Researcher: The target is a bacterial response regulator: MKLILLVEDDPSIQDAMQLIFPEPEYKLLIFSAAEDVLEVNMLIPDVYLIDKQLSGFDGIELCHILKRNERTKAIPVIILSASPNIKELALEFGANDVIEKPFNIQHLKEKVCAALSLRLTH

The starting design is a 91-residue minibinder: MSEEERKKERYFKARIENRAFFDERHAEAREYKRKNPGEDTSEVIEFYRKAFAEAKEKIAKKYNLGGDPEAMRFHAEHVDILFQLVEEALN

The predicted pose of the binder on its target:
């Protein structure tokens, strides 16, 4: 079972992600706000999926915070974005990859699986 | 109920109906694939592509999403992803 932490405030994307990454192979932890992720200090996923545009918060900033934290810095982060040309900025702040919205689900699965493989090689 | 709360309710209802439509189409697609292993599914996929495009329009109209560009975008993305899951079941 792979633990995915999704930070996404769009309920349609939340619903779709549960269908794309179903139990029992995956467990999705879904948060609508960056603040809630930062308050939950004991949750360490195998991968973070973070929307770039969260209500009142920049997902790249959340990524940067996670990469500075001793407990989470080794965990891969994938940024979800509707905005073009943010990959270079996201990588600069520690993101491992960026996925452009609207999703191609095969590409999404490939990138998440690649990130999970990096996690496991340690 | 505020106007914003009424908009969220319409979007919620549309999302529920999108999912109900998907559940039925996904079950049909899985059964078709099970009964027809190895067959070319291109025409069946195109049938479902049209069915999802029609459902997208009908559901948006039913819940009056057209006056809210953000709600329309979220709705369209939801339906498009749900179609891709049906397409995956046929591939």
């Amino acid at each position: 079972m792979k633990l995915i932490l999704l930070v996404e405030d769009d309920p349609s994307i939340q619903d779709a992600m549960q269908l794309i990454f179903p139990e029992p192979e995956y467990k999705l932890l879904i948060f609508s706000a960056a603040e809630d992720v930062l308050e939950v200090n004991m949750l360490i996923p195998d991968v973070y999926l973070i929307d770039k545009q969260l209500s009142g918060f920049d997902g790249i900033e959340l990524c940067h915070i996670l990469k500075r934290n001793e407990r989470t810095k080794a965990i891969p982060v994938i940024i979800l974005s509707a905005s073009p040309n943010i990959k270079e900025l996201a990588l600069e702040f520690g993101a491992n990859d960026v996925i452009e919205k609207p999703f191609n689900i095969q590409h999404l699965k490939e990138k998440v699986c690649a990130a999970l493989s990096l996690r496991l090689t340690h | 109920m505020s106007e914003e709360e009424r908009k969220k309710e319409r979007y919620f209802k549309a999302r529920i109906e999108n999912r109900a439509f998907f559940d039925e189409r996904h079950a049909e697609a899985r059964e078709y694939k099970r009964k027809n292993p190895g067959e070319d599914t291109s025409e069946v996929i195109e049938f479902y592509r049209k069915a999802f495009a029609e459902a997208k329009e009908k559901i948006a109209k039913k819940y009056n999403l057209g006056g809210d560009p953000e709600a329309m975008r979220f709705h369209a993305e939801h339906v498009d992803i749900l179609f891709q899951l049906v397409e995956e079941a046929l591939n």

Where do they meet?

Modeller: At a largely helical site. The target's Asp10, Pro11, Ser12 and Asp15 form a mostly polar edge, beside a hydrophobic patch that includes Ala16, Leu19, Phe103 and Ile105, with Lys109 beyond. The binder presents Tyr11, Arg15, Arg19 and Phe22 from helix 1, and Phe74, Glu77, His78, Ile81, Gln84, Leu85 and Glu88 from helix 3. All structures here are modelled, and binding effects are computed from them rather than measured. Each design alters the best binder so far, called the reference, and is compared with it.

Researcher: What does Leu85→Ala do in helix 3?

Modeller: Computed binding goes down sharply. Leu85 rests against the target's Leu19 and Ile105, and with alanine no reliable complex emerges. A methyl group is probably too short to cover that hydrophobic surface.

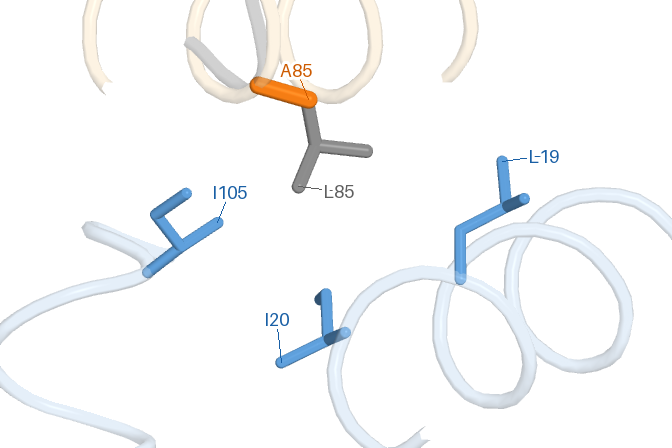
Leu85→Ala overlaid on the earlier pose, with the old side chain gray, the new one orange, and target Leu19, Ile20 and Ile105 blue. Dashes in these pictures mark polar contacts in a single prediction; the text goes by what most predictions agree on, which may be fewer bonds.

Researcher: And Phe74→Arg, on the same helix?

Modeller: It comes out ahead in the prediction and becomes the reference. Phenylalanine lies against the target's Asp10 without answering its charge; arginine keeps that contact and adds a salt bridge, the likely source of the gain. The binder's Glu77 also gains contact with target Pro102.

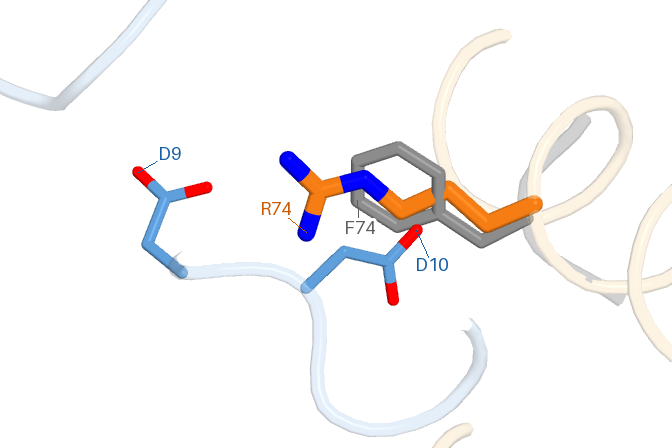
Phe74→Arg beside target Asp9 and Asp10.

Researcher: How about Arg15→Tyr in helix 1?

Modeller: That is predicted to destabilize the complex greatly. Arg15 lies along the target's Pro11 and Ser12, whereas the tyrosine design cannot be placed with confidence. A rigid ring may fit poorly where a flexible chain can bend.

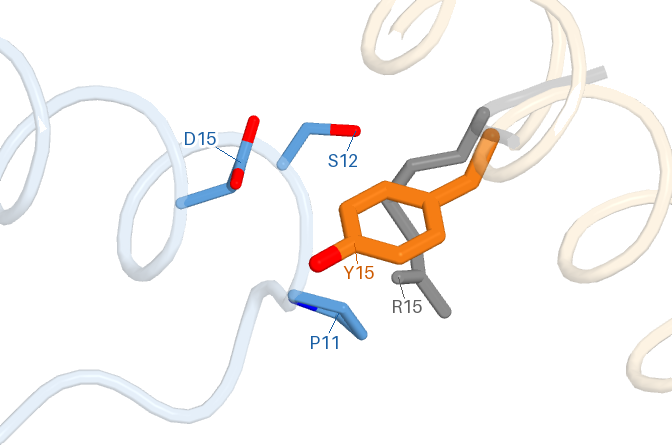
Arg15→Tyr with target Pro11, Ser12 and Asp15.

Researcher: What happens with Glu88→Arg, near the end of helix 3?

Modeller: The design is far inferior by the score. Glu88 forms a salt bridge with the target's Lys109, and reversing its charge leaves no dependable pose, plausibly because positive side chains would now face each other.

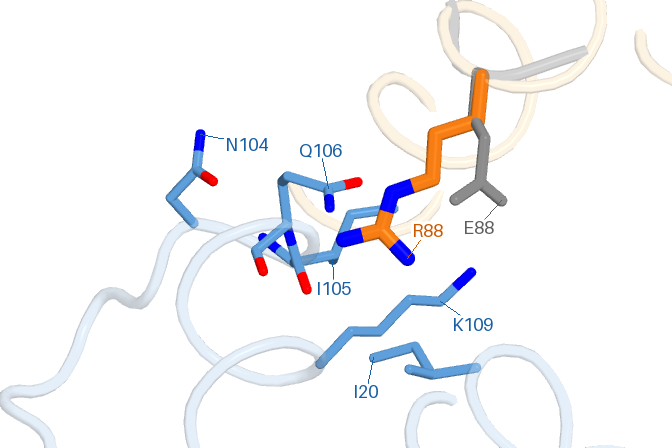
Glu88→Arg overlaid on the earlier pose, with target Ile20, Asn104, Ile105, Gln106 and Lys109.

Researcher: And Ile81→Val/Leu85→Ile together?

Modeller: Computed binding goes down. Valine still touches the target's Ala16 and Phe103, and isoleucine its Leu19 and Ile20, but both lose target Ile105. Reach and shape seem to matter beyond hydrophobicity, though the substitutions' effects cannot be separated.

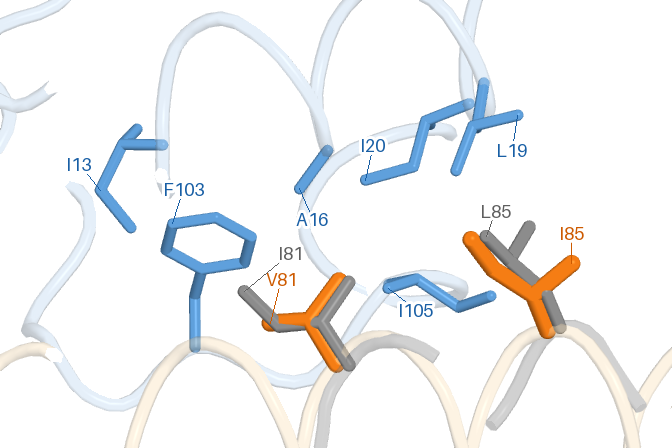
Ile81→Val/Leu85→Ile among target Ile13, Ala16, Leu19, Ile20, Phe103 and Ile105.

Researcher: What about His78→Arg in helix 3?

Modeller: It falls far behind in the prediction. His78 sits against the target's Ser12 and hydrogen-bonds to its Asp15; with arginine, the binder's placement is uncertain. A positive charge might seem suited to aspartate, but this long side chain may have the wrong geometry.

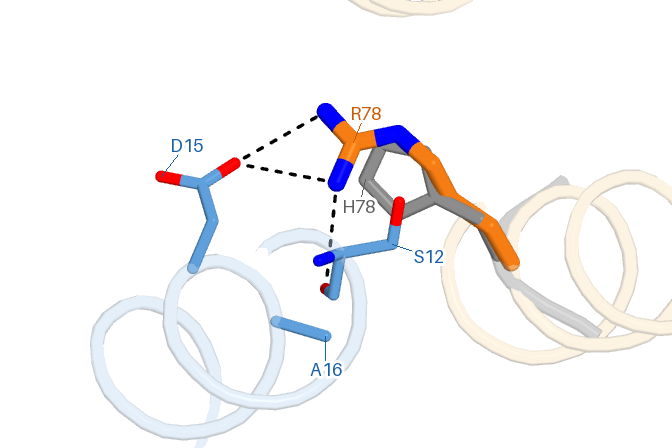
His78→Arg near target Ser12, Asp15 and Ala16.

Researcher: And the opposite charge, His78→Asp?

Modeller: Computed binding drops steeply here too, and no convincing pose remains. Aspartate would give up histidine's hydrogen-bond donor and bring a negative charge toward the target's Asp15, which probably repels it.

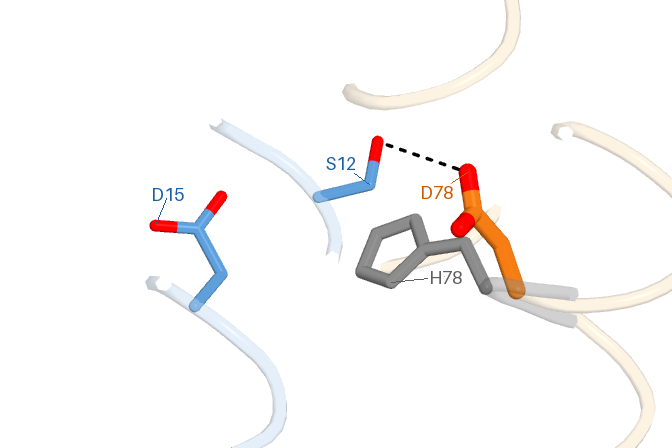
His78→Asp with target Ser12 and Asp15.

Researcher: Back in helix 1, how does Arg15→Ser/Arg19→Tyr fare?

Modeller: The pair is predicted to destabilize the complex severely. In the reference, Arg15 meets target Pro11 and Ser12, while Arg19 makes a salt bridge to target Asp15 and leans on Leu19. This design has no trustworthy pose. Losing positive charge near an acidic edge could contribute, but neither substitution can be blamed alone.

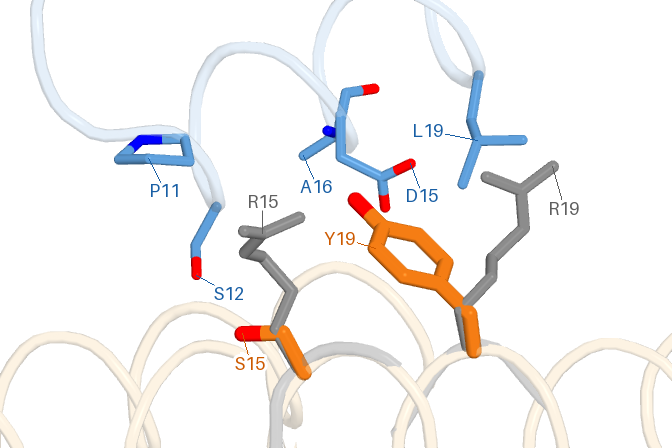
Arg15→Ser/Arg19→Tyr overlaid on the earlier pose, with target Pro11, Ser12, Asp15, Ala16 and Leu19.

Researcher: What does Arg15→Met/Arg74→Lys give?

Modeller: About the same computed binding, so the reference stays. Methionine preserves the contacts with target Pro11 and Ser12, while lysine touches target Asp10 without arginine's salt bridge. The binder's Tyr11 gains contact with Pro11, and its Glu77 no longer sits close to the like-charged Asp10. Gains and losses may cancel.

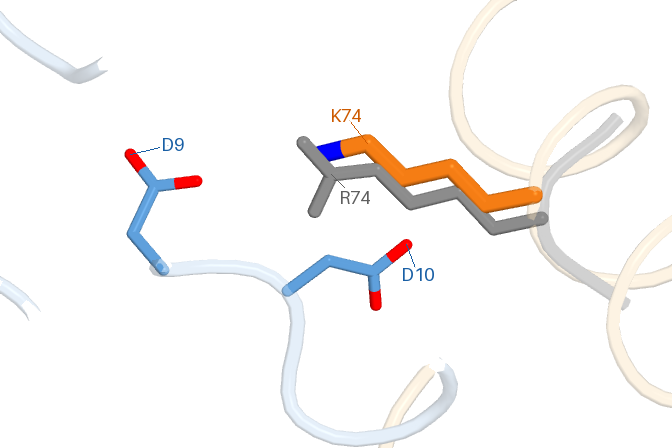
Arg74→Lys beside target Asp9 and Asp10.

Researcher: And His78→Thr?

Modeller: It is inferior by the score. Threonine retains contact with the target's Ser12 but loses the hydrogen bond to Asp15, probably for lack of reach. That aspartate's salt bridge shifts from binder Arg19 to Arg15, and binder Glu77 is no longer close to target Asp10 or Pro102, so the effect spreads beyond one position.

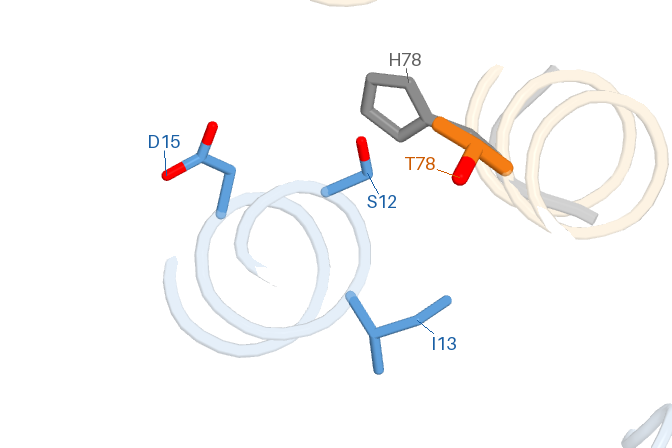
His78→Thr with target Ser12, Ile13 and Asp15.

Researcher: How does Arg15→Met/Glu77→Phe compare?

Modeller: Computed binding goes up, and both substitutions join Arg74 in the reference. Glu77 touches target Ile13 and Pro102 but holds its negative charge near Asp10. Phenylalanine removes that charge and extends the packing to target Lys101 and Phe103. Met15 keeps arginine's contacts, binder Tyr11 picks up target Pro11, and binder Gln84 gains a hydrogen bond to target Asn104. The ring is a plausible cause, though this pair alone cannot establish it.

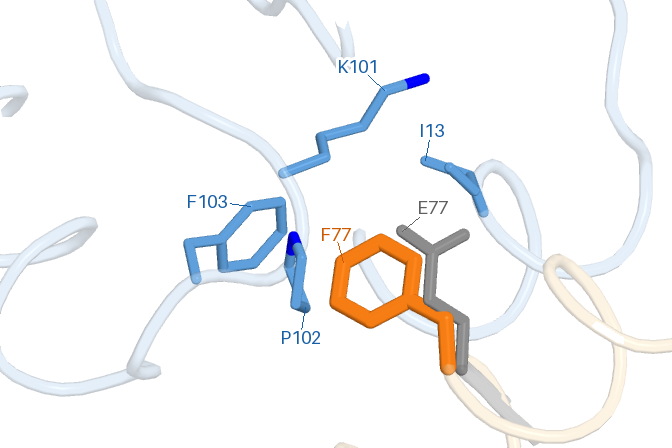
Glu77→Phe with target Ile13, Lys101, Pro102 and Phe103.

Researcher: What if Phe77→Glu follows, leaving Met15 in place?

Modeller: That comes out far behind in the prediction, which isolates the value of Phe77. Glutamate still reaches target Ile13, Lys101 and Pro102 but loses Phe103, and binder Gln84 loses its bond to Asn104. A new salt bridge from binder Arg74 to target Asp9 does not compensate. This spot appears to prefer an uncharged ring.

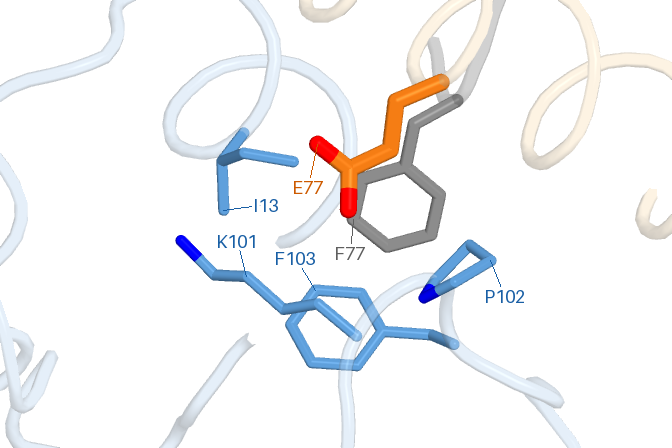
Phe77→Glu with target Ile13, Lys101, Pro102 and Phe103.

Researcher: And Arg19→Leu/Phe77→Met?

Modeller: Computed binding goes down a long way, with no clear bound arrangement. Leucine cannot reproduce Arg19's salt bridge to target Asp15, and methionine lacks the flat face that Phe77 offers the target around Pro102 and Phe103. Either loss, or both, could be responsible.

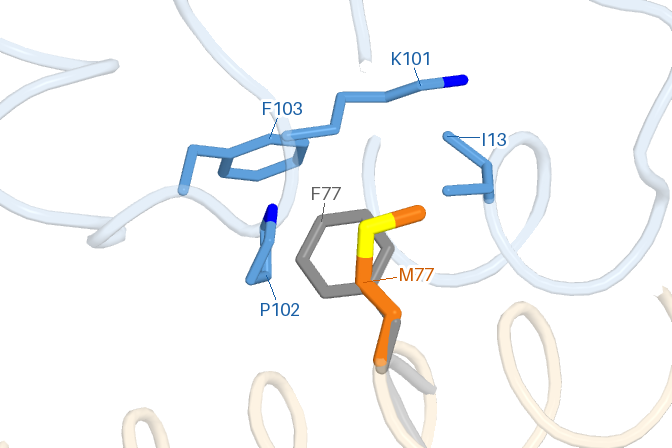
Phe77→Met near target Ile13, Lys101, Pro102 and Phe103.

Researcher: What about Phe77→Ile alone?

Modeller: It is predicted to destabilize the complex. Of the ring's target partners, isoleucine keeps only Pro102. Binder Ile81 also loses target Ile105, and Gln84 trades its hydrogen bond to target Asn104 for simple contact, although Arg74 gains a salt bridge to target Asp9. A compact, branched side chain apparently cannot span this surface.

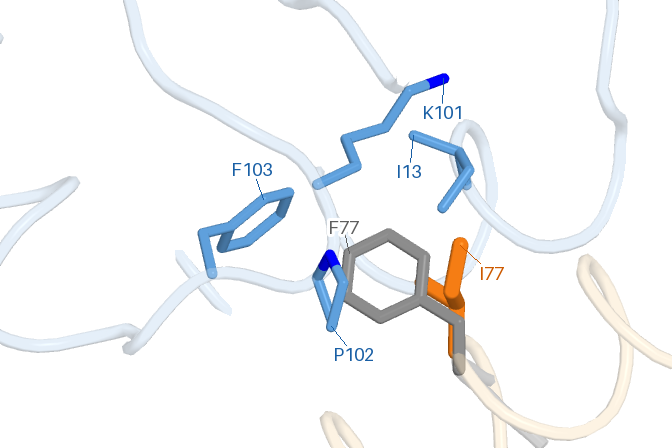
Phe77→Ile beside target Ile13, Lys101, Pro102 and Phe103.

Researcher: What does Ile16→Lys do in helix 1?

Modeller: Computed binding is essentially unchanged, and the reference keeps isoleucine. Neither side chain makes lasting contact with the target, which probably explains why the new charge matters so little.

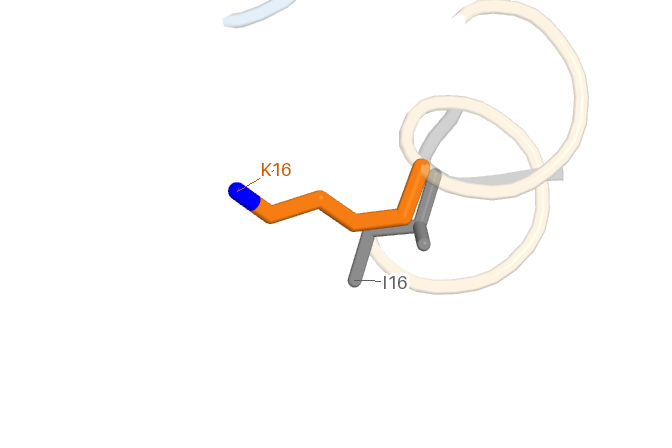
Ile16→Lys, with no target residue near enough to draw.

Researcher: And His78→Gln/Ile81→Tyr?

Modeller: That design is much inferior by the score and has no well-defined pose. In the reference, His78 bonds to target Asp15, and Ile81 nestles among target Ala16, Ile20, Phe103 and Ile105. Tyrosine may crowd that hollow, but glutamine could also contribute to the loss.

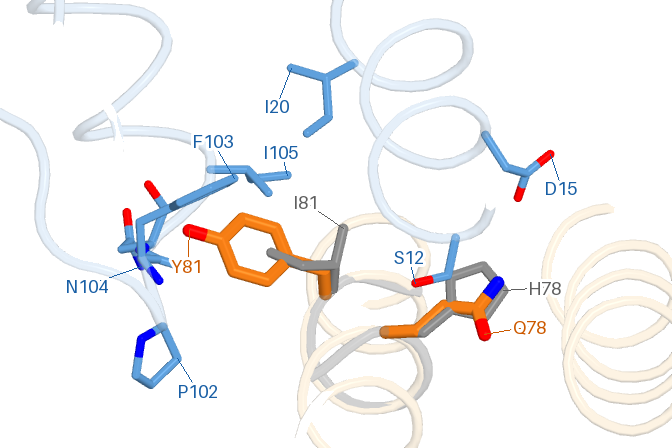
His78→Gln/Ile81→Tyr overlaid on the earlier pose, with target Ser12, Asp15, Ile20, Pro102, Phe103, Asn104 and Ile105.

Researcher: How does His78→Tyr fare?

Modeller: It is predicted to stabilize the complex and is carried into the reference. Tyrosine preserves the contact with target Ser12 and the hydrogen bond to Asp15, and also reaches Ala16. Binder Tyr11 shifts its packing from target Pro11 to Ser12, while Gln84 loses its bond to target Asn104. Unlike arginine, aspartate or threonine, tyrosine shares histidine's combination of an aromatic ring and a hydrogen-bond donor, which may be what fits here.

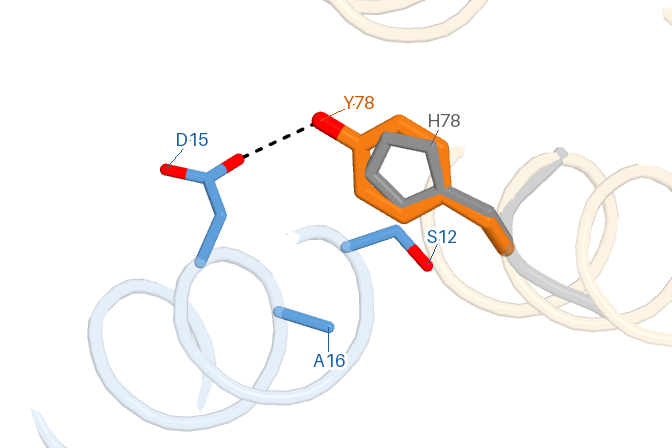
His78→Tyr with target Ser12, Asp15 and Ala16.

Researcher: And Phe22→Ile/Ile81→Met?

Modeller: Computed binding falls sharply. Phe22 in helix 1 touches the target's Leu19, whereas isoleucine has no consistent partner. Met81 keeps target Ala16, Phe103 and Ile105 but exchanges Ile20 for Ile13, and binder Gln84 regains its bond to Asn104. Poorer coverage of target Leu19 and Ile20 may explain the drop, though each substitution's share is unknown.

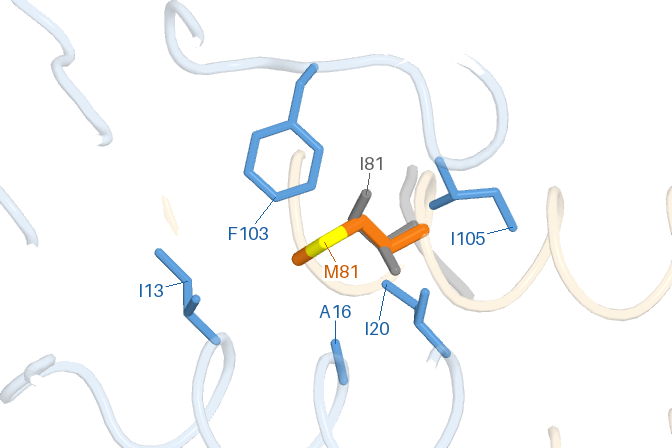
Ile81→Met among target Ile13, Ala16, Ile20, Phe103 and Ile105.

Researcher: Which design is best overall?

Modeller: The one carrying Arg15→Met/Phe74→Arg/Glu77→Phe/His78→Tyr. It comes out far ahead of the start in the prediction, with a confidently modelled interface.

Its sequence is: MSEEERKKERYFKAMIENRAFFDERHAEAREYKRKNPGEDTSEVIEFYRKAFAEAKEKIAKKYNLGGDPEAMRRHAFYVDILFQLVEEALN

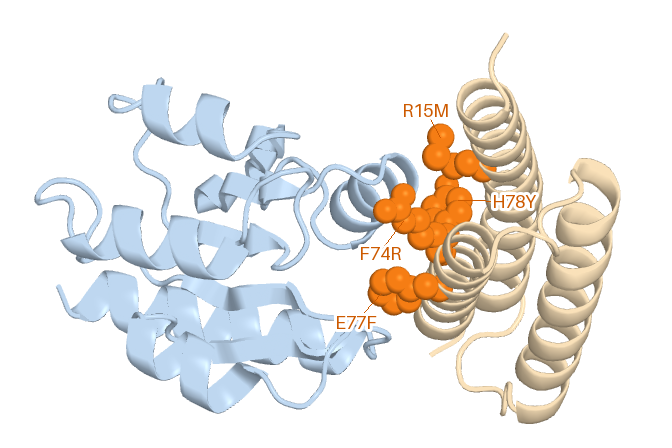
The whole final complex, with the target pale blue, the binder pale orange, and side chains that differ from the start as orange spheres.

Researcher: So what does this target want from a binder?

Modeller: At the polar edge, the predictions favor well-placed positive charges and hydrogen-bond donors: Arg74 for the target's Asp10, Arg19 and the aromatic Tyr78 for its Asp15, and Tyr11 bonding to its Asp10 and Ser12. Binder position 15 suits a flexible chain, methionine or arginine, along target Pro11 and Ser12.

Across the hydrophobic patch, they favor full coverage: Phe77 against the target's Ile13 and Lys101 through Phe103, Ile81 and Leu85 both reaching its Ile20 and Ile105, and Phe22 on its Leu19. Binder Gln84 hydrogen-bonds to the target backbone at Phe103 and Ile105, and an acidic Glu88 pairs with target Lys109. The case for Tyr11 and Gln84 rests on modelled contacts alone, and Arg19, Phe22 and Ile81 change only in paired substitutions.

On the binder, the predictions argue against shortening the reach of positions 81 and 85, tyrosine at 15, glutamate or isoleucine at 77, charged or short side chains at 78, and a positive charge at 88. Matching the target's charge or hydrophobicity appears to help only when the side chain's shape also fits.